The target is the bacterial ribonuclease VapC.

Target sequence: MIVVDASAMIEVLVGGDTDPALLDELTGDIAAPHVLDLEVLSVLRGLTLAGKLAPETADRALQEYFQLNIQRHSTALLAGRIWHLRYQFTAYDASYLALAEALGVPLITCDKKLAPPGHRAEVRLFPL

Starting binder sequence: MSEKDKRRRERMERKAALLLKQSGKNDEELFNSMIAFTDAFIAGDEKGVAAFLENAKSSPDEPIPDSFVGFLAPRFADRAGTPVGKLILER

Structure prediction before any mutation:
């Protein structure tokens, strides 16, 4: 089992030169906070409105995304830990870190800002 | 095969495994057909590419083949004008 964030999910869905090792990480059980759905929608929206992603490609990416077996977790049970992390991380970033800590599983990300210490999550940064 | 094509092929193989595993399917025949399609596309084998596309059309309740073709097409955009590229775009 792994926790995936929006940066890694978007790279898997629409990345042009995706690291095969990242694709491998998503072949197992996937967990995420519920906010992942909104972040994926928001990023794909932003890419289409900027002309960086064809609308047809975004539609297919969303169809694939919602077919993935993702175990979704409520923010309410993570809120205390998210709040403790508030001086180093946004609430969005802290939700992924807090979930990975709570489940005792790695966080899969393409965002270098999650790699520094200040939490107990094992962060796996892609590309390698 | 070029180093670029080797990396592309590896990525396609991993994507095929991801799509099948996440669908809860243990379908070795479908996996092997997706790999054979990728190899046919890279080699410019129009017959192999067309065969895969025809099987995908005849099984509209199975979204994985179409998703896989949709994943391949933009990652081989430099081949869009080739005979196999045109088969993908006109499907």

The structures and outcomes described here are computed predictions, and none has been verified by measurement.

## Candidate 1: K15Q and R91E

The binder's Lys15, in helix 1, becomes glutamine, and its terminal Arg91 becomes glutamate. The starting design cannot be placed reliably on VapC, so neither has assignable contacts. With both mutations, the binder is predicted to grip worse. Its placement stays uncertain, leaving no structural explanation.

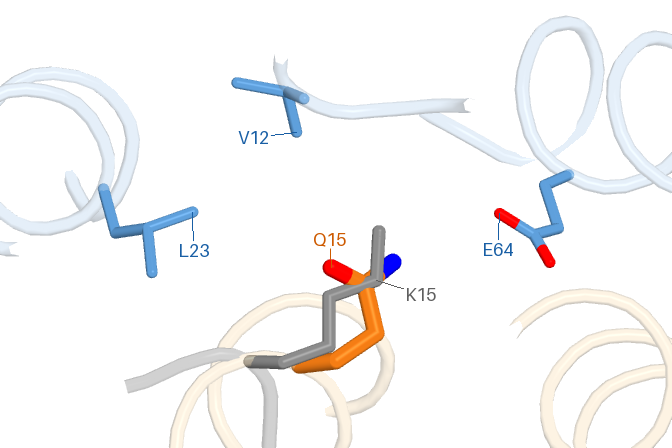
K15Q near target Val12, Leu23 and Glu64, with the old side chain gray, the new one orange and target residues blue. Each close-up shows one of several predicted models, with close polar atoms joined by dashes; the text counts only contacts that most of the models share.

## Candidate 2: R14Y

Arg14 in the binder's helix 1, its partners likewise unknown, becomes tyrosine. The modelled interface is plausibly less stable. An aromatic ring replaces a flexible cation, but there is no trustworthy pose to show why that hurts.

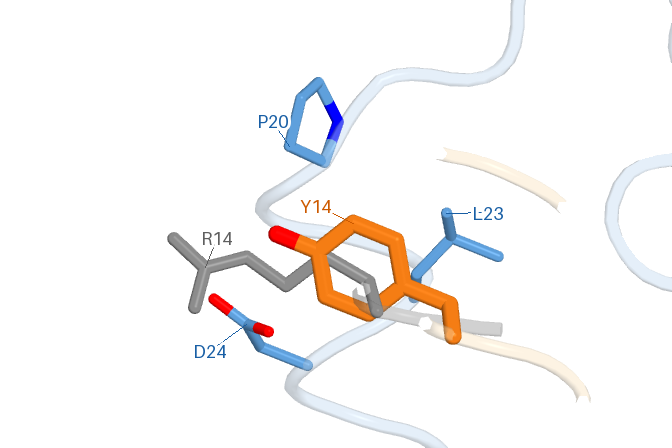
R14Y beside target Pro20, Leu23 and Asp24.

## Candidate 3: F71M

In helix 4 of the still unplaced binder, Phe71 trades its ring for methionine's flexible chain. Against the starting design, this variant loses on predicted affinity. It too fails to dock convincingly, so any lost packing is conjecture.

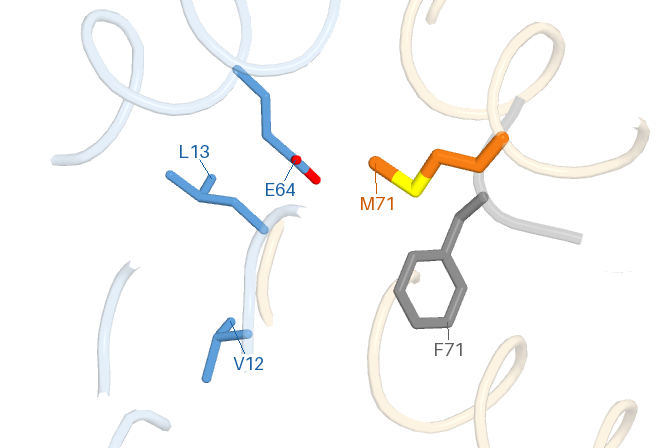
F71M with target Val12, Leu13 and Glu64.

## Candidate 4: R11A and G70D

The binder's Arg11 in helix 1 shrinks to alanine, and Gly70 in helix 4 becomes aspartate; neither starts with defined contacts. This binder is predicted to grip far better, and both mutations carry forward.

A credible pose now appears. Ala11 grazes target Thr18, Pro20 and Leu23, while Asp70 rests on target Thr57 and forms a salt bridge with Arg60. Alanine may relieve crowding, and aspartate may help by pairing charges and replacing a flexible glycine within a helix. Their contributions cannot be separated.

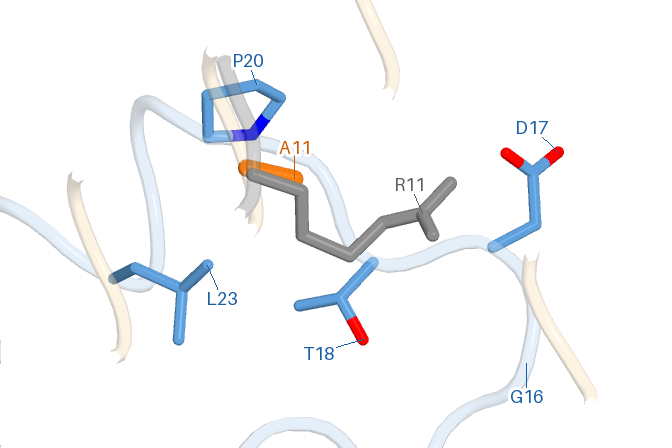
R11A facing target Gly16, Asp17, Thr18, Pro20 and Leu23.

## Candidate 5: Q22N

The binder's Gln22, in helix 1, hydrogen-bonds to the target backbone at Leu26, Thr27, Gly28 and Asn69 and lies against Leu68. After shortening it to asparagine, the computed interface is plausibly less stable. Asn22 touches target Leu68 and Asn69 but bonds only to the latter's backbone. The amide probably needs glutamine's extra methylene to reach the rest.

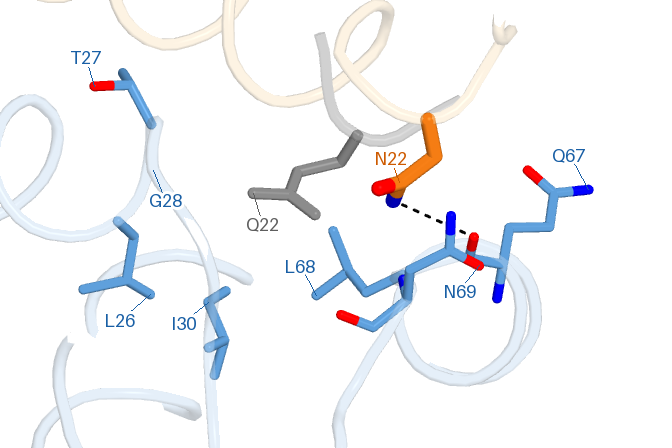
Q22N among target Leu26, Thr27, Gly28, Leu68 and Asn69.

## Candidate 6: L18P

Proline replaces the binder's Leu18, which sits in helix 1 against target Leu23 and Leu26. Against the best design so far, the variant loses heavily on predicted affinity. It no longer has a dependable pose. Proline lacks a backbone NH and likely distorts the helix, besides removing leucine's hydrophobic contact.

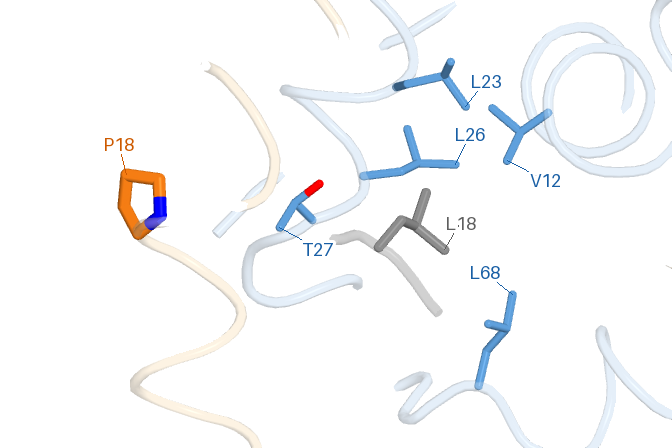
L18P laid onto the earlier pose, near target Leu23, Leu26 and Leu68.

## Candidate 7: R7M

The binder's Arg7, early in helix 1, only brushes target Pro20. With methionine there, the predicted grip is about the same. Met7 makes the same glancing contact, suggesting little is at stake here in this pose. Arginine stays.

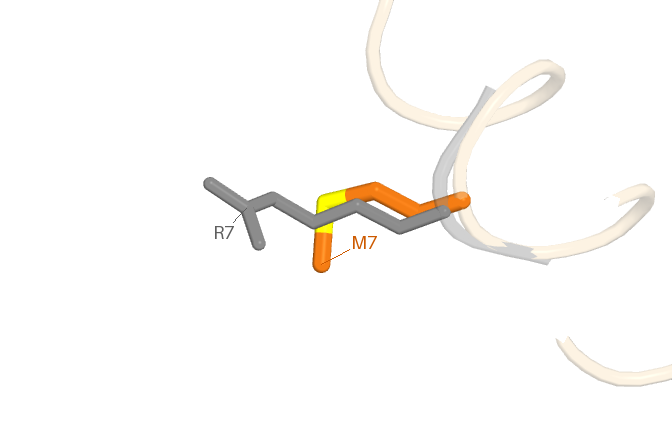
R7M, with no target residue close enough to be drawn.

## Candidate 8: R14K

The binder's Arg14 lies across target Pro20, Leu23 and Asp24, forming a salt bridge with the aspartate. After R14K, the modelled interface is plausibly more stable, and lysine is kept. Lys14 makes the same contacts, so they do not explain the gain; its slimmer tip may simply fit more easily.

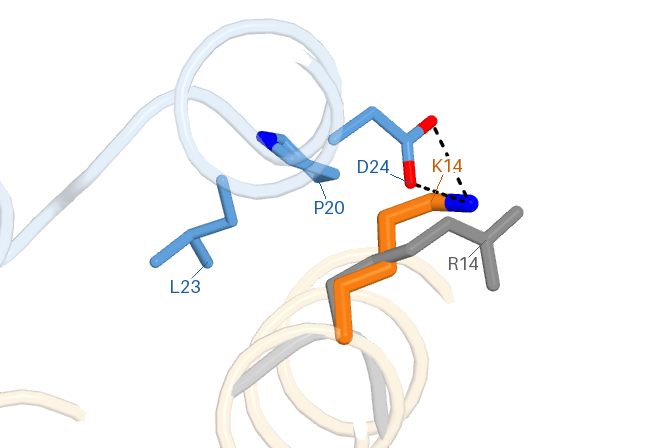
R14K against target Pro20, Leu23 and Asp24.

## Candidate 9: R75Q

Glutamine replaces Arg75 in the binder's helix 4, which hydrogen-bonds to target Thr18 and the backbone of Gly15. The variant wins on predicted affinity and becomes the best design so far.

Gln75 bonds to the target backbone at Gly15, Asp17 and Thr18 and nestles against Gly16. The binder's Phe71 and Pro74 also gain contact with target Thr18 and Gly15, respectively. An amide both donates and accepts hydrogen bonds, which probably suits this loop's accessible backbone.

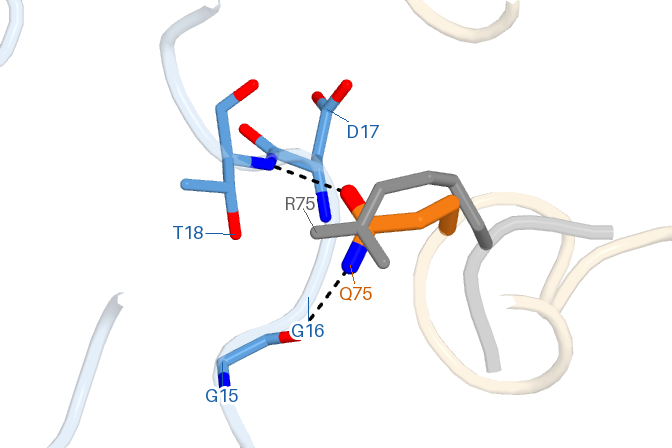
R75Q at target Gly15, Gly16, Asp17 and Thr18.

## Candidate 10: R7K and D66N

The binder's Arg7, now paired with target Asp17 and resting on Pro20, becomes lysine. Its Asp66, in helix 4 against target Arg60, becomes asparagine. The binder is expected to grip about the same, and neither mutation is kept. Lys7 retains Pro20 without the salt bridge, and Asn66 scarcely reaches Arg60. Both weakened interactions seem dispensable, unless the mutations offset each other.

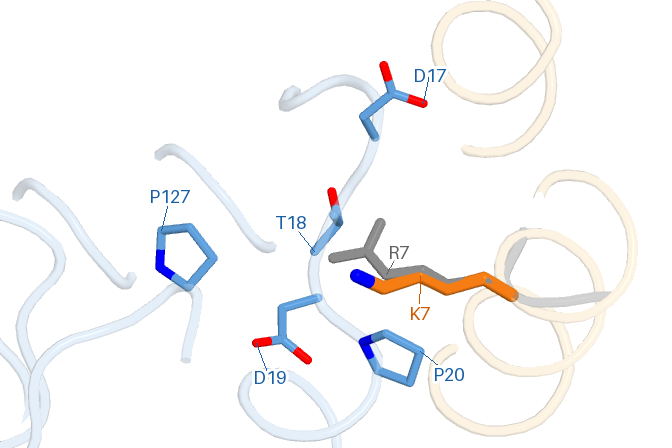
R7K near target Asp17, Thr18, Asp19 and Pro20.

## Candidate 11: D70Q

The binder's Asp70 contacts target Thr57 and pairs with Arg60. With glutamine in its place, the predicted interface is plausibly less stable. Gln70 touches both residues but cannot form the salt bridge, and binder Ser67 loses its hydrogen bond to target Glu64. The negative charge appears to matter.

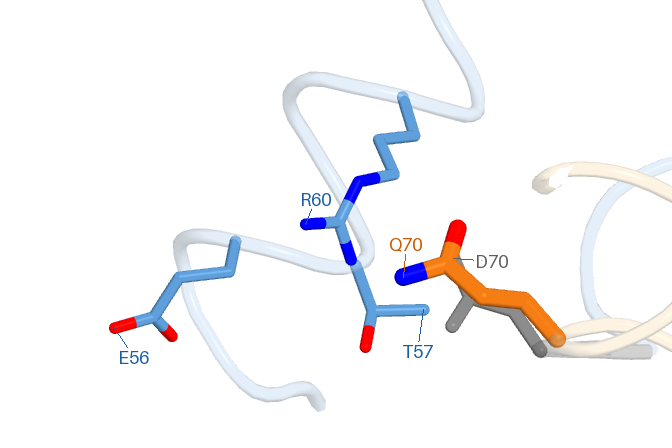
D70Q beside target Glu56, Thr57 and Arg60.

## Candidate 12: K14R and D66R

Arginine replaces both the binder's Lys14, which meets target Pro20, Leu23 and Asp24, and its Asp66, beside target Arg60. Against the best design so far, this variant loses on computed affinity. Arg14 keeps lysine's contacts, but Arg66 brings positive charge close to Arg60. Binder Lys21 leaves target Thr27, and Ser67 loses its bond to target Glu64. Repulsion may contribute, though arginine at 14 is already the poorer choice by itself.

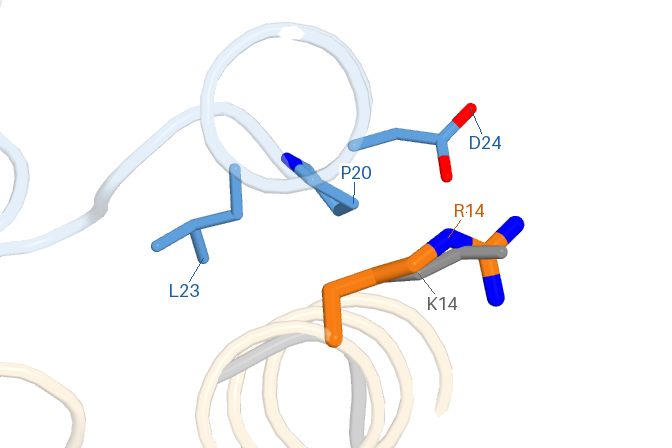
K14R with target Pro20, Leu23 and Asp24.

## Candidate 13: A11V

The binder's Ala11 only skims target Thr18, Pro20 and Leu23. With valine, the modelled grip is about the same. Val11 sits snugly against all three, but binder Arg7 loses target Pro20, and Phe71 loses target Leu23. The gains and losses may cancel, and alanine stays.

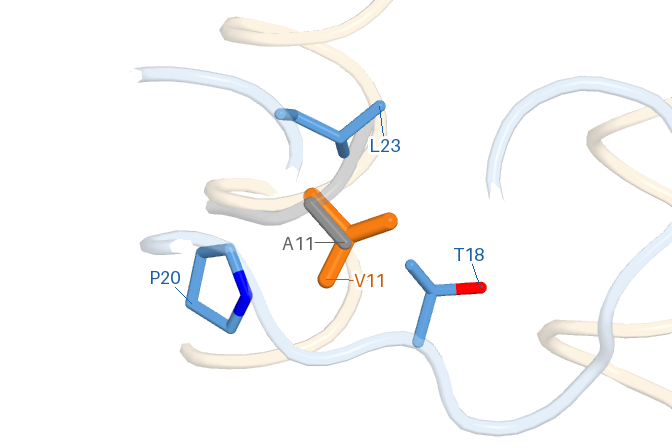
A11V facing target Thr18, Pro20 and Leu23.

## Candidate 14: P74R

Pro74, in the binder's helix 4, rests on target Gly15. After P74R, the computed interface is plausibly as stable as before. Arg74 hydrogen-bonds to the backbone of target Leu13 and Val14 and leans on Val14, while binder Gln75 loses its bond to target Asp17. This looks like an even exchange, and proline remains.

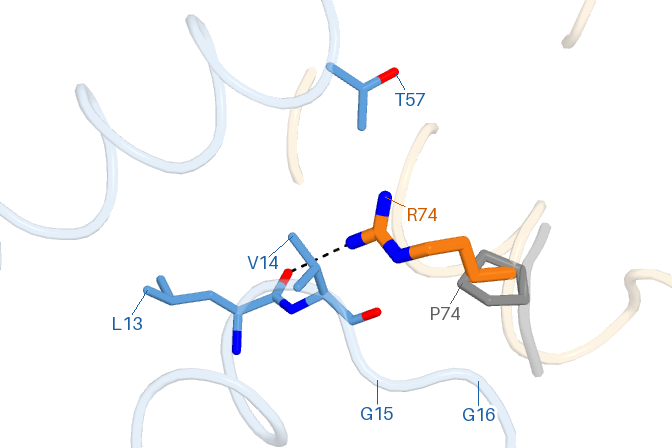
P74R near target Leu13, Val14, Gly15 and Gly16.

## Candidate 15: R7Q

Glutamine replaces the binder's Arg7, which pairs with target Asp17 and lies on Pro20. Against the best design so far, the variant loses badly on predicted affinity. Gln7 hardly reaches Pro20, the salt bridge is gone, and binder Ser67 no longer bonds to target Glu64. Since the lysine variant tolerates losing that bridge, the contacts do not fully explain so large a drop.

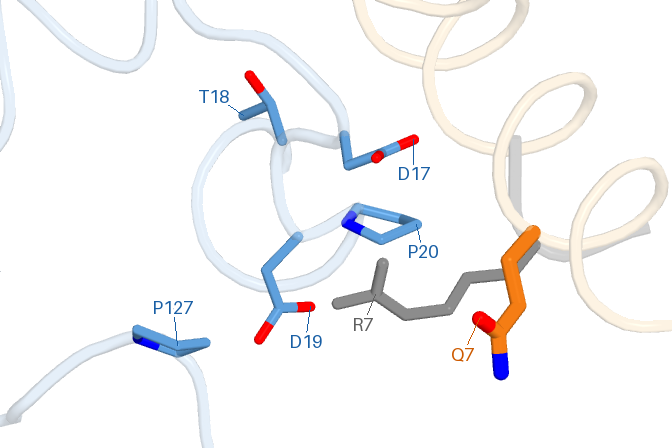
R7Q near target Asp17, Thr18, Asp19 and Pro20.

## Candidate 16: E10Q

Glu10, in the binder's helix 1, leans on target Pro20. With neutral glutamine, the binder is predicted to grip about the same. Gln10 preserves the contact, which apparently needs no charge. The mutation is not carried forward.

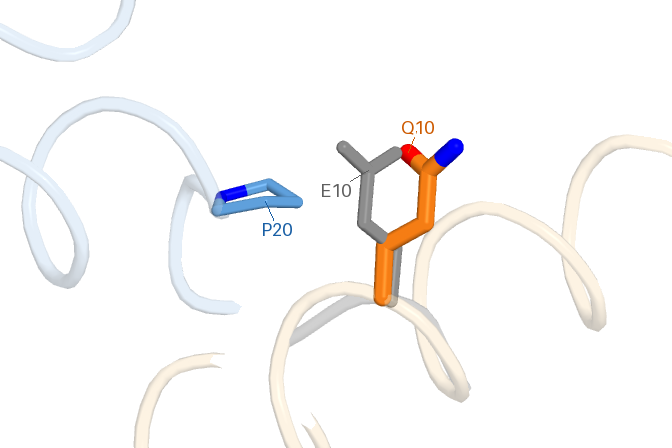
E10Q beside target Pro20.

## Candidate 17: E10D

The same Glu10, against target Pro20, is shortened to aspartate. The modelled interface is plausibly just as stable. Asp10 still reaches Pro20, and although binder Lys14 loses its salt bridge to target Asp24, there is no evident cost. Side-chain length seems unimportant at 10, and glutamate stays.

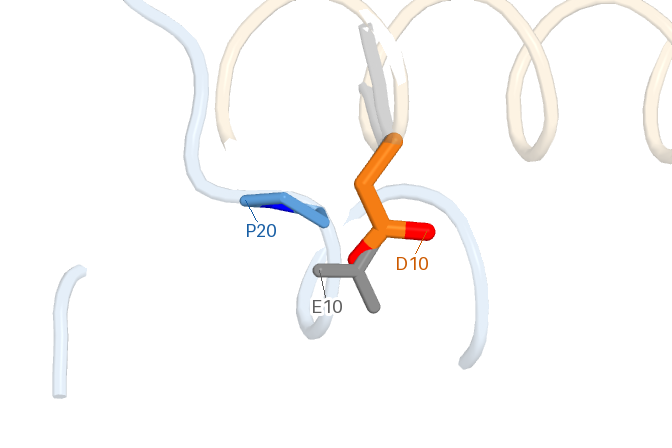
E10D beside target Pro20.

## Candidate 18: K15I and L18F

The binder's Lys15 hydrogen-bonds to the backbone of target Val12, lies along Leu23 and pairs with Glu64. It becomes isoleucine, while binder Leu18, against target Leu26, becomes phenylalanine. The variant loses by a wide margin on predicted affinity.

Ile15 keeps only Leu23, and Phe18 reaches target Leu26, Ile30 and Leu68. Binder Gln22 loses its bonds to target Leu26 and Gly28. Target Glu64 loses contact with binder Leu19 and meets the like charge of binder Asp70, which also presses on target Arg60. Lost polar anchoring and crowding by the ring are both plausible causes, and neither is isolated.

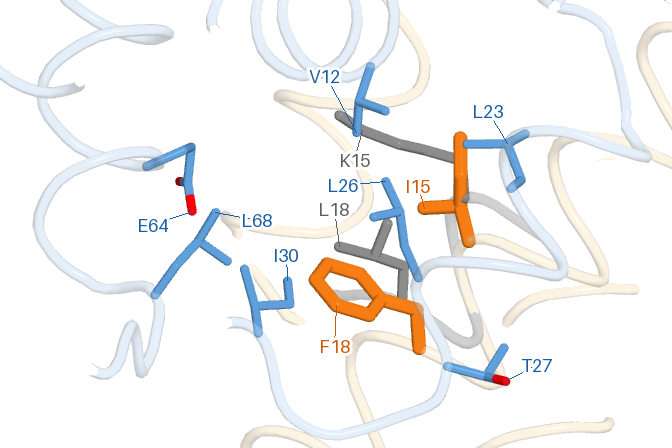
L18F and K15I among target Val12, Leu23, Leu26, Ile30, Glu64 and Leu68.

## Candidate 19: L18V and K21Q

In the binder's helix 1, Leu18, on target Leu26, becomes valine, and Lys21, on target Thr27, becomes glutamine. The predicted grip is about the same, and neither is kept. Val18 contacts both Leu26 and Thr27, perhaps compensating as Gln21 draws away from the threonine. Binder Gln22 gains contact with target Ile30 but loses a bond to the backbone of Asn69.

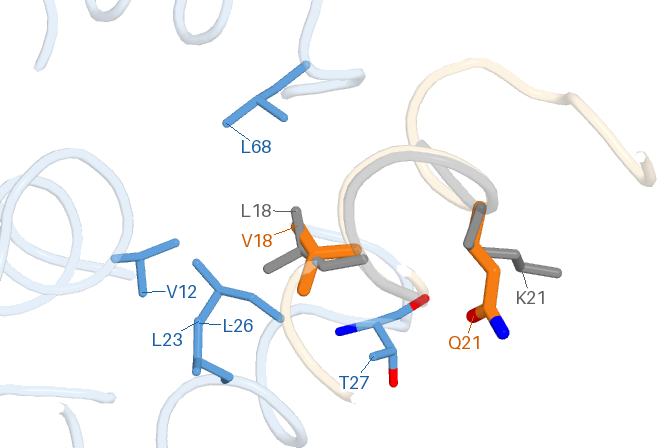
L18V and K21Q near target Leu23, Leu26, Thr27 and Leu68.

## What this target wants

The best design overall is candidate 9, carrying R11A, R14K, G70D and R75Q. It has a confidently modelled interface and is predicted to bind far better than the start.

Final sequence: MSEKDKRRREAMEKKAALLLKQSGKNDEELFNSMIAFTDAFIAGDEKGVAAFLENAKSSPDEPIPDSFVDFLAPQFADRAGTPVGKLILER

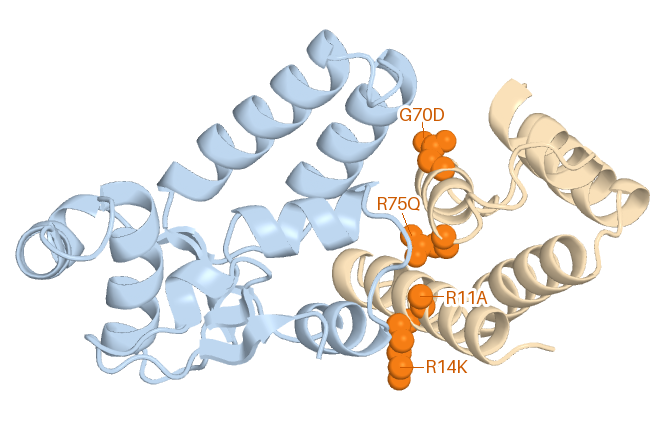
The final complex, with the target pale blue, the binder pale orange and side chains that differ from the start as orange spheres.

The predictions favor a binder that uses helices 1 and 4 to cover a hydrophobic patch and make polar contacts around it. Binder Phe71 covers target Val12, Leu13, Thr18 and Leu23, while Leu18 meets target Leu26. A ring is preferred to methionine at 71, and a modest aliphatic side chain suits 18. Position 11 accommodates alanine or valine.

Glutamines at binder positions 22 and 75 are favored for hydrogen bonding to the target backbone. Among the charges, the preferences are aspartate at 70 opposite target Arg60, lysine at 14 near target Asp24, and probably lysine at 15 opposite target Glu64, although 15 changes only alongside other mutations. The bond from binder Ser67 to Glu64 also looks worth preserving, since several weaker variants lack it. Binder positions 10 and 74 tolerate the substitutions tried.

The predictions argue against proline at binder position 18, asparagine at 22, tyrosine at 14 and glutamine at 7 or 70. With less certainty, because the evidence comes from paired mutations, they also discourage a hydrophobic residue at 15, a bulky ring at 18 and a positive charge at 66 facing target Arg60.